# Mutating an antibody Fv against ribosomal protein bS20

The starting design is an antibody Fv that sits on a mostly helical face of its target, small ribosomal subunit protein bS20 from Actinomycetes. All structures and binding outcomes here are computed predictions, not measurements.

Target sequence: MANIKSQQKRNKTNERARLRNKSVKSSLRTAVRAFREAAHAGDKEKAAELLVSTNRKLDKAASKGVIHKNQAANKKSALAQALNKL

Starting design: VH: EVQLQQSGPGLVKPSQTLSLTCAISGDSISSSLSRWNWIRQSPSRGLEWLGRTYYVSKWRNDYAVSVKSRITINPDTSKNQFSLQLNSVTPEDTAVYYCARLFVIFLGDTLVFRMDVWGQGTMVTVSS VL: QAVVTQPASVSGSPGQSITISCTGTSSDVGYFDDVSWYQQHPGKAPKLIIYEASKRPSGISYRFSGSKSGNTASLTISGLQAEDEANYYCSSRAGPISFGGGTKVTVL

Backbone model:
């Protein structure tokens, strides 16, 4: 009885985490694409603004365990370098 | 396949203007992925980047500090060509001049720059 | 423009591996990964052989490899062949573009 109810609670908690992680990853992909589009259009000021918000999303995703902290650091470094290349 | 074909005179008198043209085939001079460069090479100075022209939302130019007061690089969209003009030349401007395409793309998160296509080179001698 | 430094010459026997260094600063080679390598035979235009420090364009032999550590980029030619005898130039992002002085590779 207790084991069955604990299993059902864990299953609901796991599904909510899965859906949240999927949403966070989707939001992150959208932010990175917007940055690339601004950089391609030569809009350095817009790209710089988008980088600030994208970096915040990367850090938040890492703190929630959605992505590894090394993945977040590597992506932040690559996008910063891209901005500095113009 | 992208190719660059150079033309222009190989002998220029001191104090006059050096003028070269680079014709582009297989790409558009207006492509936002491409930047159109001039580089020169001499025994005393090696390879030296001079400047570029490119279209990203608008036409842009970047010039090396060493020649910025004397250089002009212009696109000609109707002929799919770009030019180099270097004013007030001296014998120190004697070199082989190259045009080159710098191709710019994102590979994943990396903004990659490749100077992948070069013209054949034009030997320009500045002499009386 | 920043100055990147290459050795004036490097030599090797057929089949050996050789390495050419390209040393810059923490603000160019040490920061930007877009270090490129060019091969130039006499009377010819430079040919791109490595870009983004380590990537090969299509048609470039796997015998050419590139790497970067700290402020130094390196080009390695393995299985050295007679046709590898040429001048080799690195370039870095210092301002827009700075070229090294070139390295003459001699195959003994």

Binder residues carry the prefix H: (heavy chain) or L: (light chain), and residues without a prefix belong to the target. Numbering is sequential along each chain and follows no antibody scheme.

In CDR-H3, H:F106 lies against R36, A39, H40 and A82, while H:D109 forms salt bridges with R36 and K75. H:L33 and H:V56 touch H40 and A41, respectively, and CDR-L1 covers Q81 and N84. Both chains gather around K85, which pairs with L:E52. Each design is compared with the parent sequence, meaning the best one so far.

## Design 1: H:F106→W

The predicted outcome of H:F106→W is a gain in binding. The larger ring keeps R36, H40 and A82, trades A39 for F35, and hydrogen-bonds to the R36 backbone. H:V104 gains packing and a backbone hydrogen bond at H40, although some packing elsewhere is lost. The indole NH, a donor that phenylalanine lacks, probably helps anchor the loop. This becomes the parent sequence.

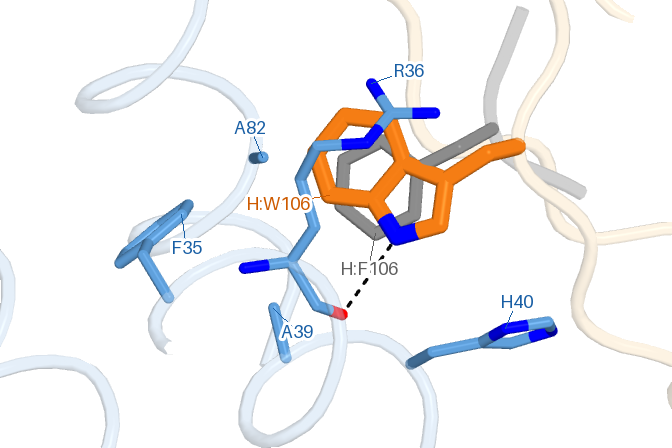
H:F106→W, with the old side chain gray, the new one orange, and target residues F35, R36, A39, H40 and A82 blue. Each close-up shows one of several predicted models, with close polar atoms joined by dashes; only those that persist from model to model count as bonds in the text.

## Design 2: H:D109→E

Predicted binding after H:D109→E: essentially unchanged. Glutamate keeps the salt bridge and packing with K75 and also reaches A78. The charge seems to matter more than the length, and the parent sequence keeps aspartate.

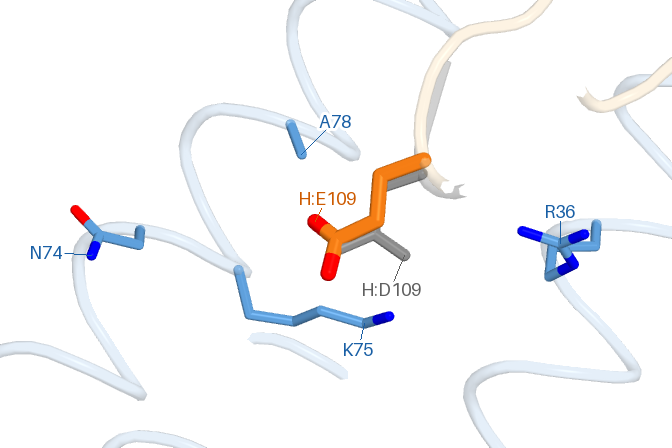
H:D109→E with target residues R36, N74, K75 and A78.

## Design 3: H:F113→Y

For H:F113→Y, the modelled consequence for complex formation is a large loss. This CDR-H3 ring still rests on K85, and H:S32 gains a hydrogen bond to H40, but H:V104 leaves H40 and H:W106 loses its bond to R36. Accommodating the hydroxyl may displace the loop. Phenylalanine stays.

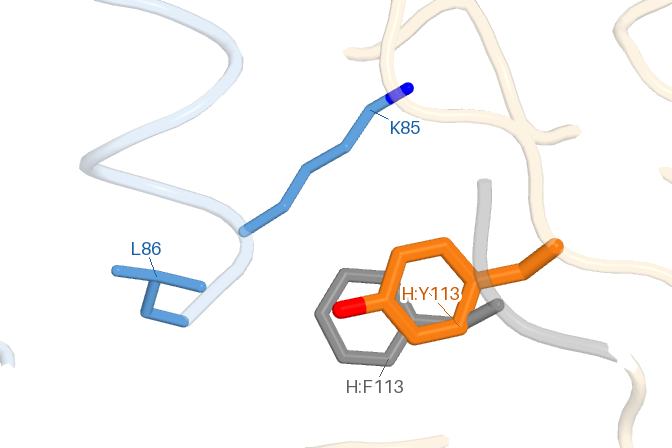
H:F113→Y with target residues K85 and L86.

## Design 4: L:R93→L

The thing to know about L:R93→L is that it greatly weakens the predicted interaction. The CDR-L3 arginine lies against K85 and hydrogen-bonds to its backbone, a bond that a leucine side chain cannot make. That may be the cause, but the mutant cannot be placed reliably on the target. It is dropped.

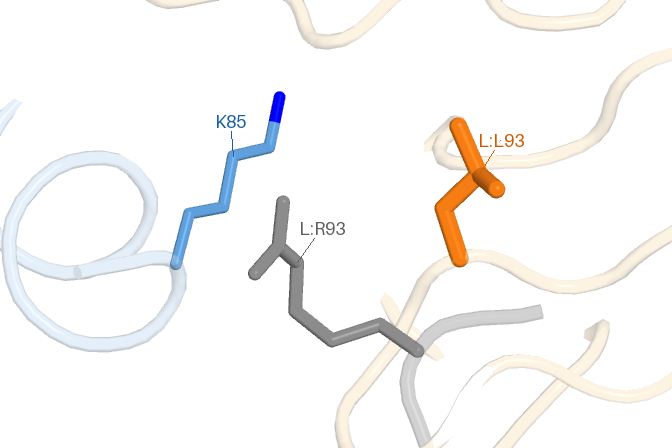
L:R93→L with target residue K85.

## Design 5: H:F113→L

According to the prediction, H:F113→L makes the binder much worse at holding the target. Leucine still touches K85, and other residues gain contacts with K85 and Q81, yet the H:V104 backbone bond to H40 disappears again. Hydrophobicity alone appears insufficient to support the loop, so phenylalanine is retained.

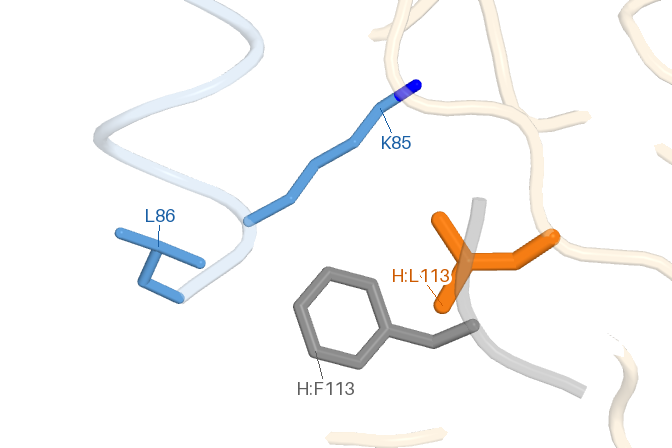
H:F113→L with target residues K85 and L86.

## Design 6: L:Y31→K

The computed outcome of L:Y31→K is no real change in binding. Tyrosine hydrogen-bonds to Q81 and N84, whereas lysine finds no lasting partner. L:R93 also loses its packing on K85, while H:L111 picks up L86. The contacts do not explain why these losses cost so little. The parent sequence stands.

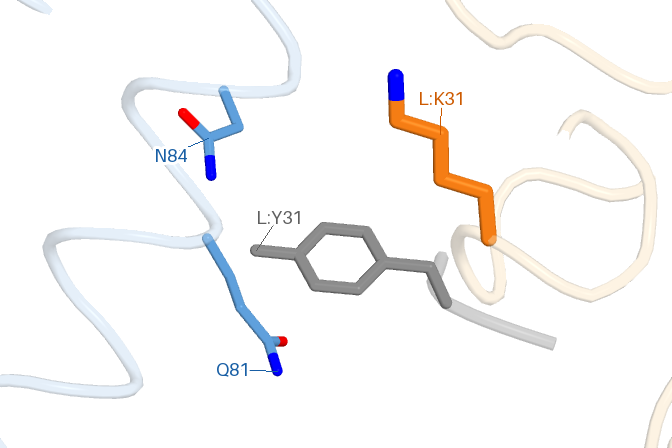
L:Y31→K with target residues Q81 and N84.

## Design 7: L:E52→D

Predicted binding after L:E52→D: sharply reduced. The shorter CDR-L2 acid only grazes K85 and loses the salt bridge. L:Y31 also loses its hydrogen bonds to Q81 and N84, and L:F32 leaves N84. In this parent sequence, reaching the lysine apparently takes glutamate's extra carbon, so glutamate stays.

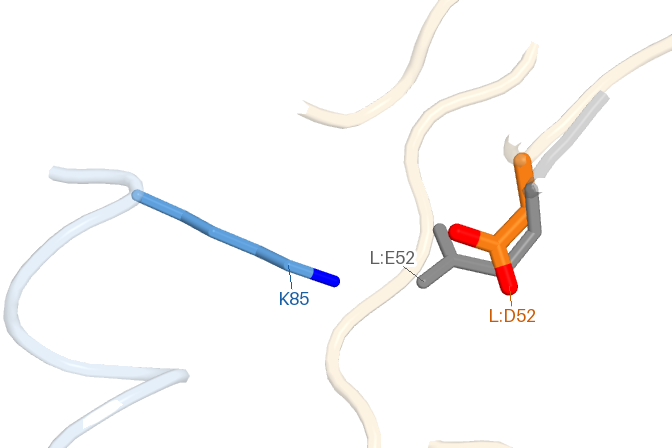
L:E52→D with target residue K85.

## Design 8: H:I105→L

The point about H:I105→L is that it leaves the predicted interaction much as it is. Either isomer only brushes H40, which suggests that branching at this CDR-H3 position matters little. L:F32 regains contact with Q81 without evident benefit. The mutation is not kept.

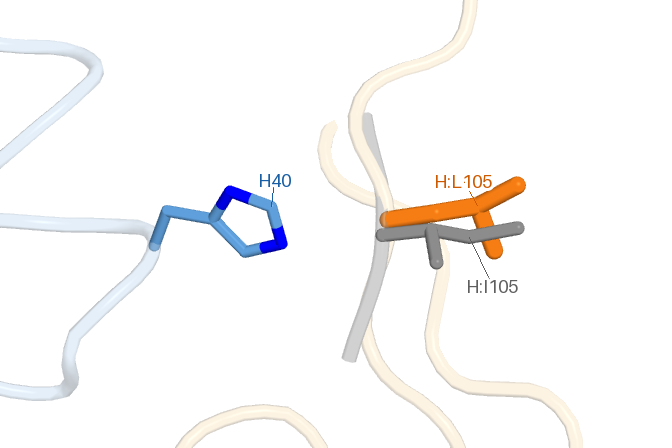
H:I105→L with target residue H40.

## Design 9: H:L111→V

In the prediction, H:L111→V leaves the binder far less able to hold the target. Leucine spans A39 and A82 from CDR-H3. Valine keeps A82 and the backbone bond to K85, but packs against K85 in place of A39. The pose shifts, and despite new contacts elsewhere, H:V104 leaves H40 and H:V56 leaves A41. Valine may be too short to bridge the two helices, and leucine remains.

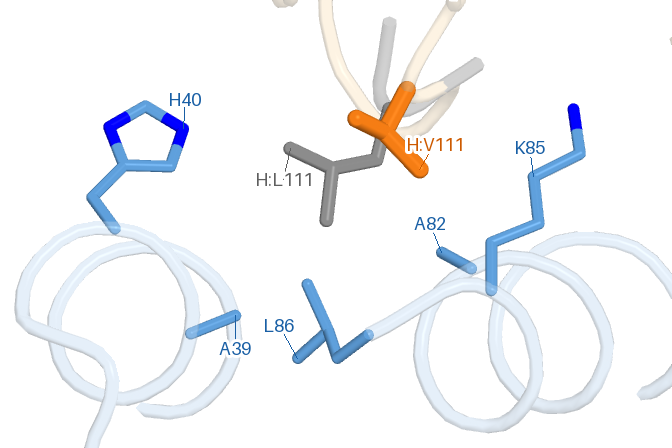
H:L111→V with target residues A39, H40, A82, K85 and L86.

## Design 10: L:F32→K

The predicted outcome of L:F32→K is a loss of binding. The CDR-L1 ring covers N84 and K85, while lysine touches only Q81. The L:Y31 backbone bond to Q81 and the L:R93 packing on K85 also go. A positive charge is plausibly a poor neighbour for K85. The mutation is discarded.

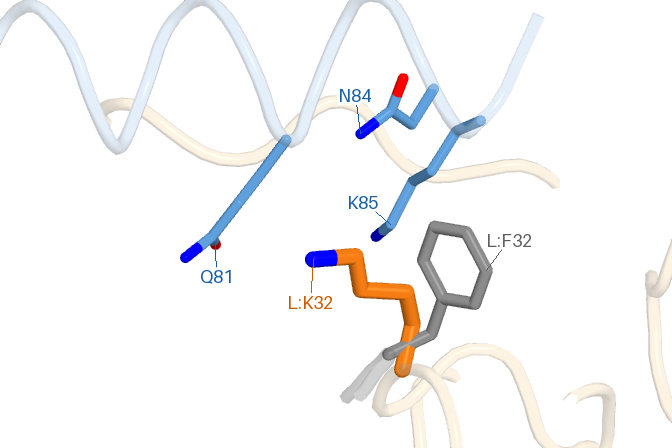
L:F32→K with target residues Q81, N84 and K85.

## Design 11: H:F113→K

Modelled binding after H:F113→K: greatly reduced. Lysine scarcely meets K85, perhaps through charge repulsion. H:L111 leaves A82, and L:R93 loses its bond to the K85 backbone. As with tyrosine and leucine, the H:V104 bond to H40 breaks, suggesting that phenylalanine's exact shape positions CDR-H3. The parent sequence is unchanged.

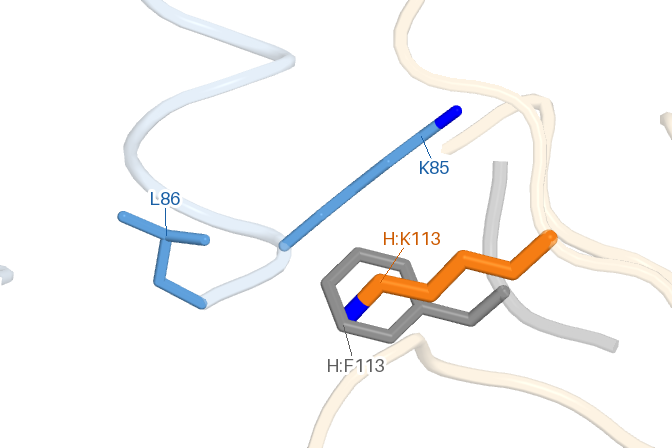
H:F113→K with target residues K85 and L86.

## Design 12: H:G108→L

For H:G108→L, the computed consequence for complex formation is a severe loss. Glycine hydrogen-bonds to R36 through its backbone, while the mutant has no dependable docked structure to inspect. This part of CDR-H3 may need glycine's small size or its unusual backbone angles. Glycine stays.

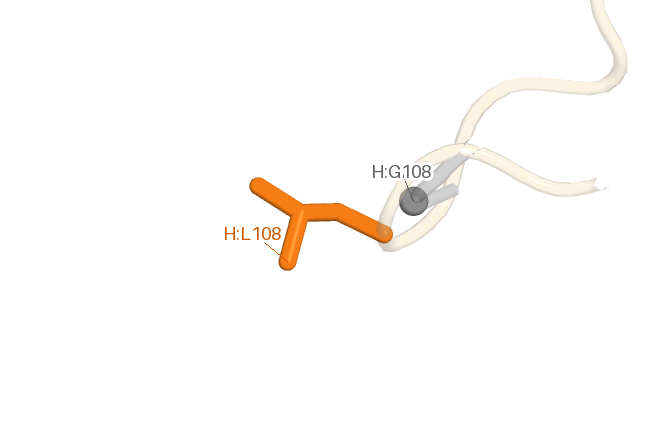
H:G108→L, with no target residue near enough to draw.

## Design 13: H:R60→G

The thing to know about H:R60→G is that it leaves the predicted interaction about the same. The CDR-H2 arginine only skims D43 and glycine makes no stable contact, so there seems little to lose. Arginine remains in the parent sequence.

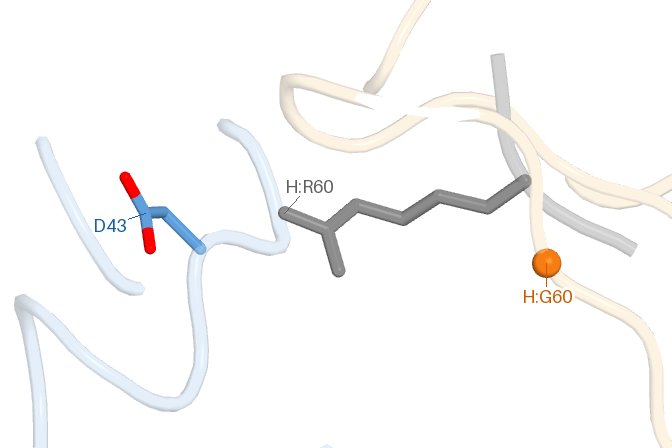
H:R60→G with target residue D43.

## Design 14: H:V56→Y

According to the prediction, H:V56→Y makes the binder better at holding the target. In CDR-H2, valine touches A41 and the loop residues G42 and D43. Tyrosine instead lies along the helix at H40 and A41 and hydrogen-bonds to E37. H:Y54 gains a bond to the A41 backbone and H:D109 reaches A78, while H:L111 leaves A82. A long ring tipped with a donor probably suits this helix end and its nearby acid. This becomes the parent sequence.

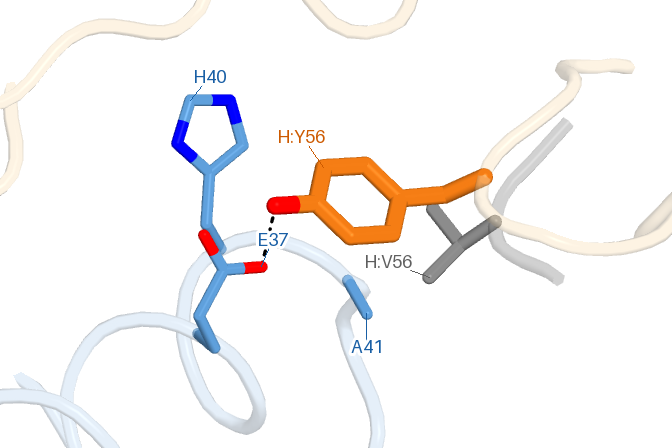
H:V56→Y with target residues E37, H40 and A41, the old binder laid onto the new pose.

## Design 15: H:Y54→A

The modelled outcome of H:Y54→A is a loss of binding. Alanine has no persistent contact with the target, and the hydrogen bond from this CDR-H2 position to the A41 backbone is gone. No other contacts change, so that bond likely contributes. Tyrosine is kept.

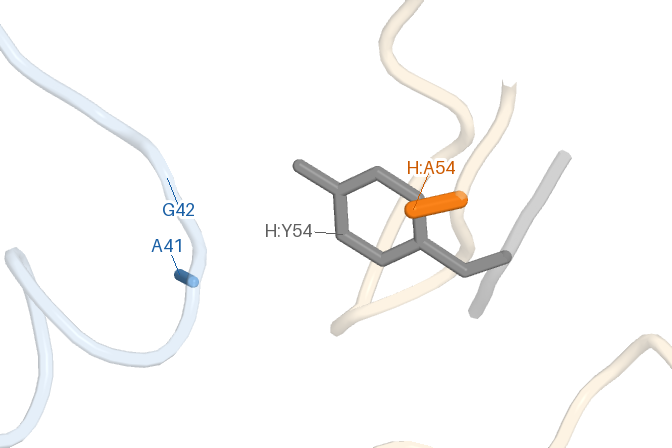
H:Y54→A with target residues A41 and G42.

## Design 16: H:R60→G alongside H:Y56

Predicted binding after H:R60→G in this parent sequence: reduced. Arginine now rests against A41, and glycine removes both that contact and the H:Y54 bond to the A41 backbone. The arginine, dispensable in design 13, seems to have acquired a supporting role, and it stays.

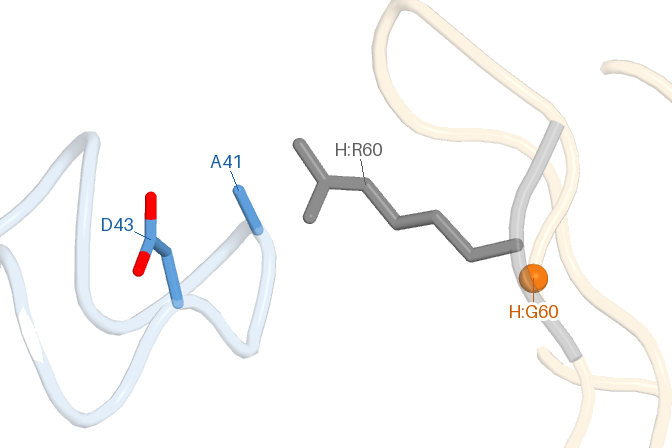
H:R60→G with target residues A41 and D43.

## Design 17: H:Y56→D

For H:Y56→D, the predicted consequence for complex formation is a large loss. No trustworthy pose emerges, so the new contacts are unknown. Aspartate lacks the nonpolar surface that valine and tyrosine both offer A41, and it may repel E37, tyrosine's hydrogen-bond partner. The mutation is dropped.

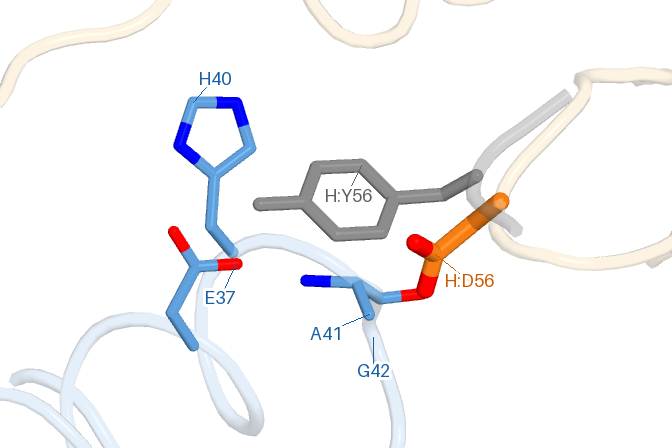
H:Y56→D with target residues E37, H40, A41 and G42, the variant laid onto the earlier pose.

## Design 18: L:E52→D alongside H:Y56

The point about L:E52→D in this parent sequence is that it hardly alters the predicted interaction. Aspartate now keeps the K85 salt bridge, although L:Y31 and L:F32 again lose contacts with N84. The contrast with design 7 suggests that the bridge matters more than which acid makes it. Glutamate is retained.

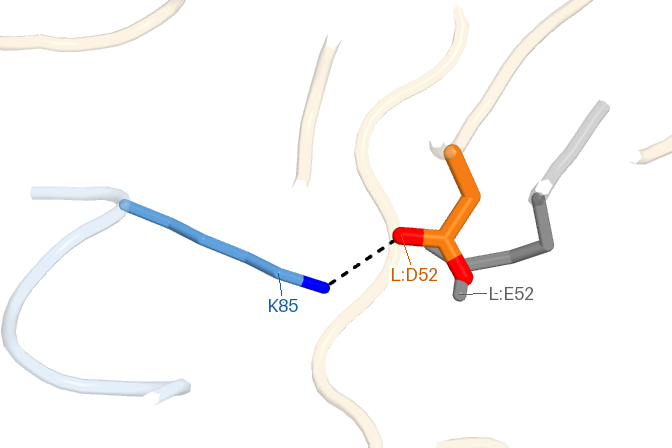
L:E52→D with target residue K85.

## The final design

The best sequence overall is design 14, which carries H:F106→W and H:V56→Y. It is predicted to bind better than the starting design, and its interface is modelled with confidence.

Final sequence: VH: EVQLQQSGPGLVKPSQTLSLTCAISGDSISSSLSRWNWIRQSPSRGLEWLGRTYYYSKWRNDYAVSVKSRITINPDTSKNQFSLQLNSVTPEDTAVYYCARLFVIWLGDTLVFRMDVWGQGTMVTVSS VL: QAVVTQPASVSGSPGQSITISCTGTSSDVGYFDDVSWYQQHPGKAPKLIIYEASKRPSGISYRFSGSKSGNTASLTISGLQAEDEANYYCSSRAGPISFGGGTKVTVL

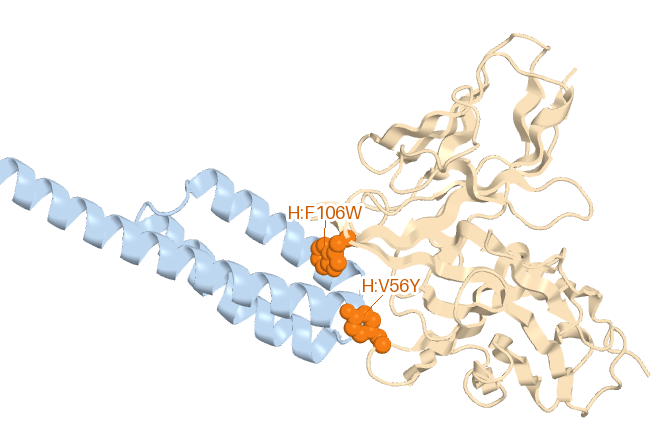
The whole final complex, with the target pale blue, the binder pale orange, and the H:W106 and H:Y56 side chains as orange spheres.

## What this target wants

Along R36 to A41, the predictions favor aromatic side chains that also donate hydrogen bonds: H:W106 to the R36 backbone, H:Y56 to E37, and H:Y54 to the A41 backbone, apparently supported by H:R60. In CDR-H3, they favor keeping the small H:G108 and the longer reach of H:L111 over valine. Either acid serves at H:109, opposite K75.

Around K85, they favor the phenyl rings of H:F113 and L:F32, the arginine L:R93, and an acid at L:52 that can complete the salt bridge. L:Y31 and H:I105 each tolerate the one replacement tried.

The predictions disfavor lysine in place of either ring beside K85, aspartate near E37, bulk at H:108, and mutations that pull H:V104 off H40. Tolerance also depends on the parent sequence, so trimming H:R60 or L:E52 is expected to be harmless only where the A41 contacts and the K85 salt bridge survive.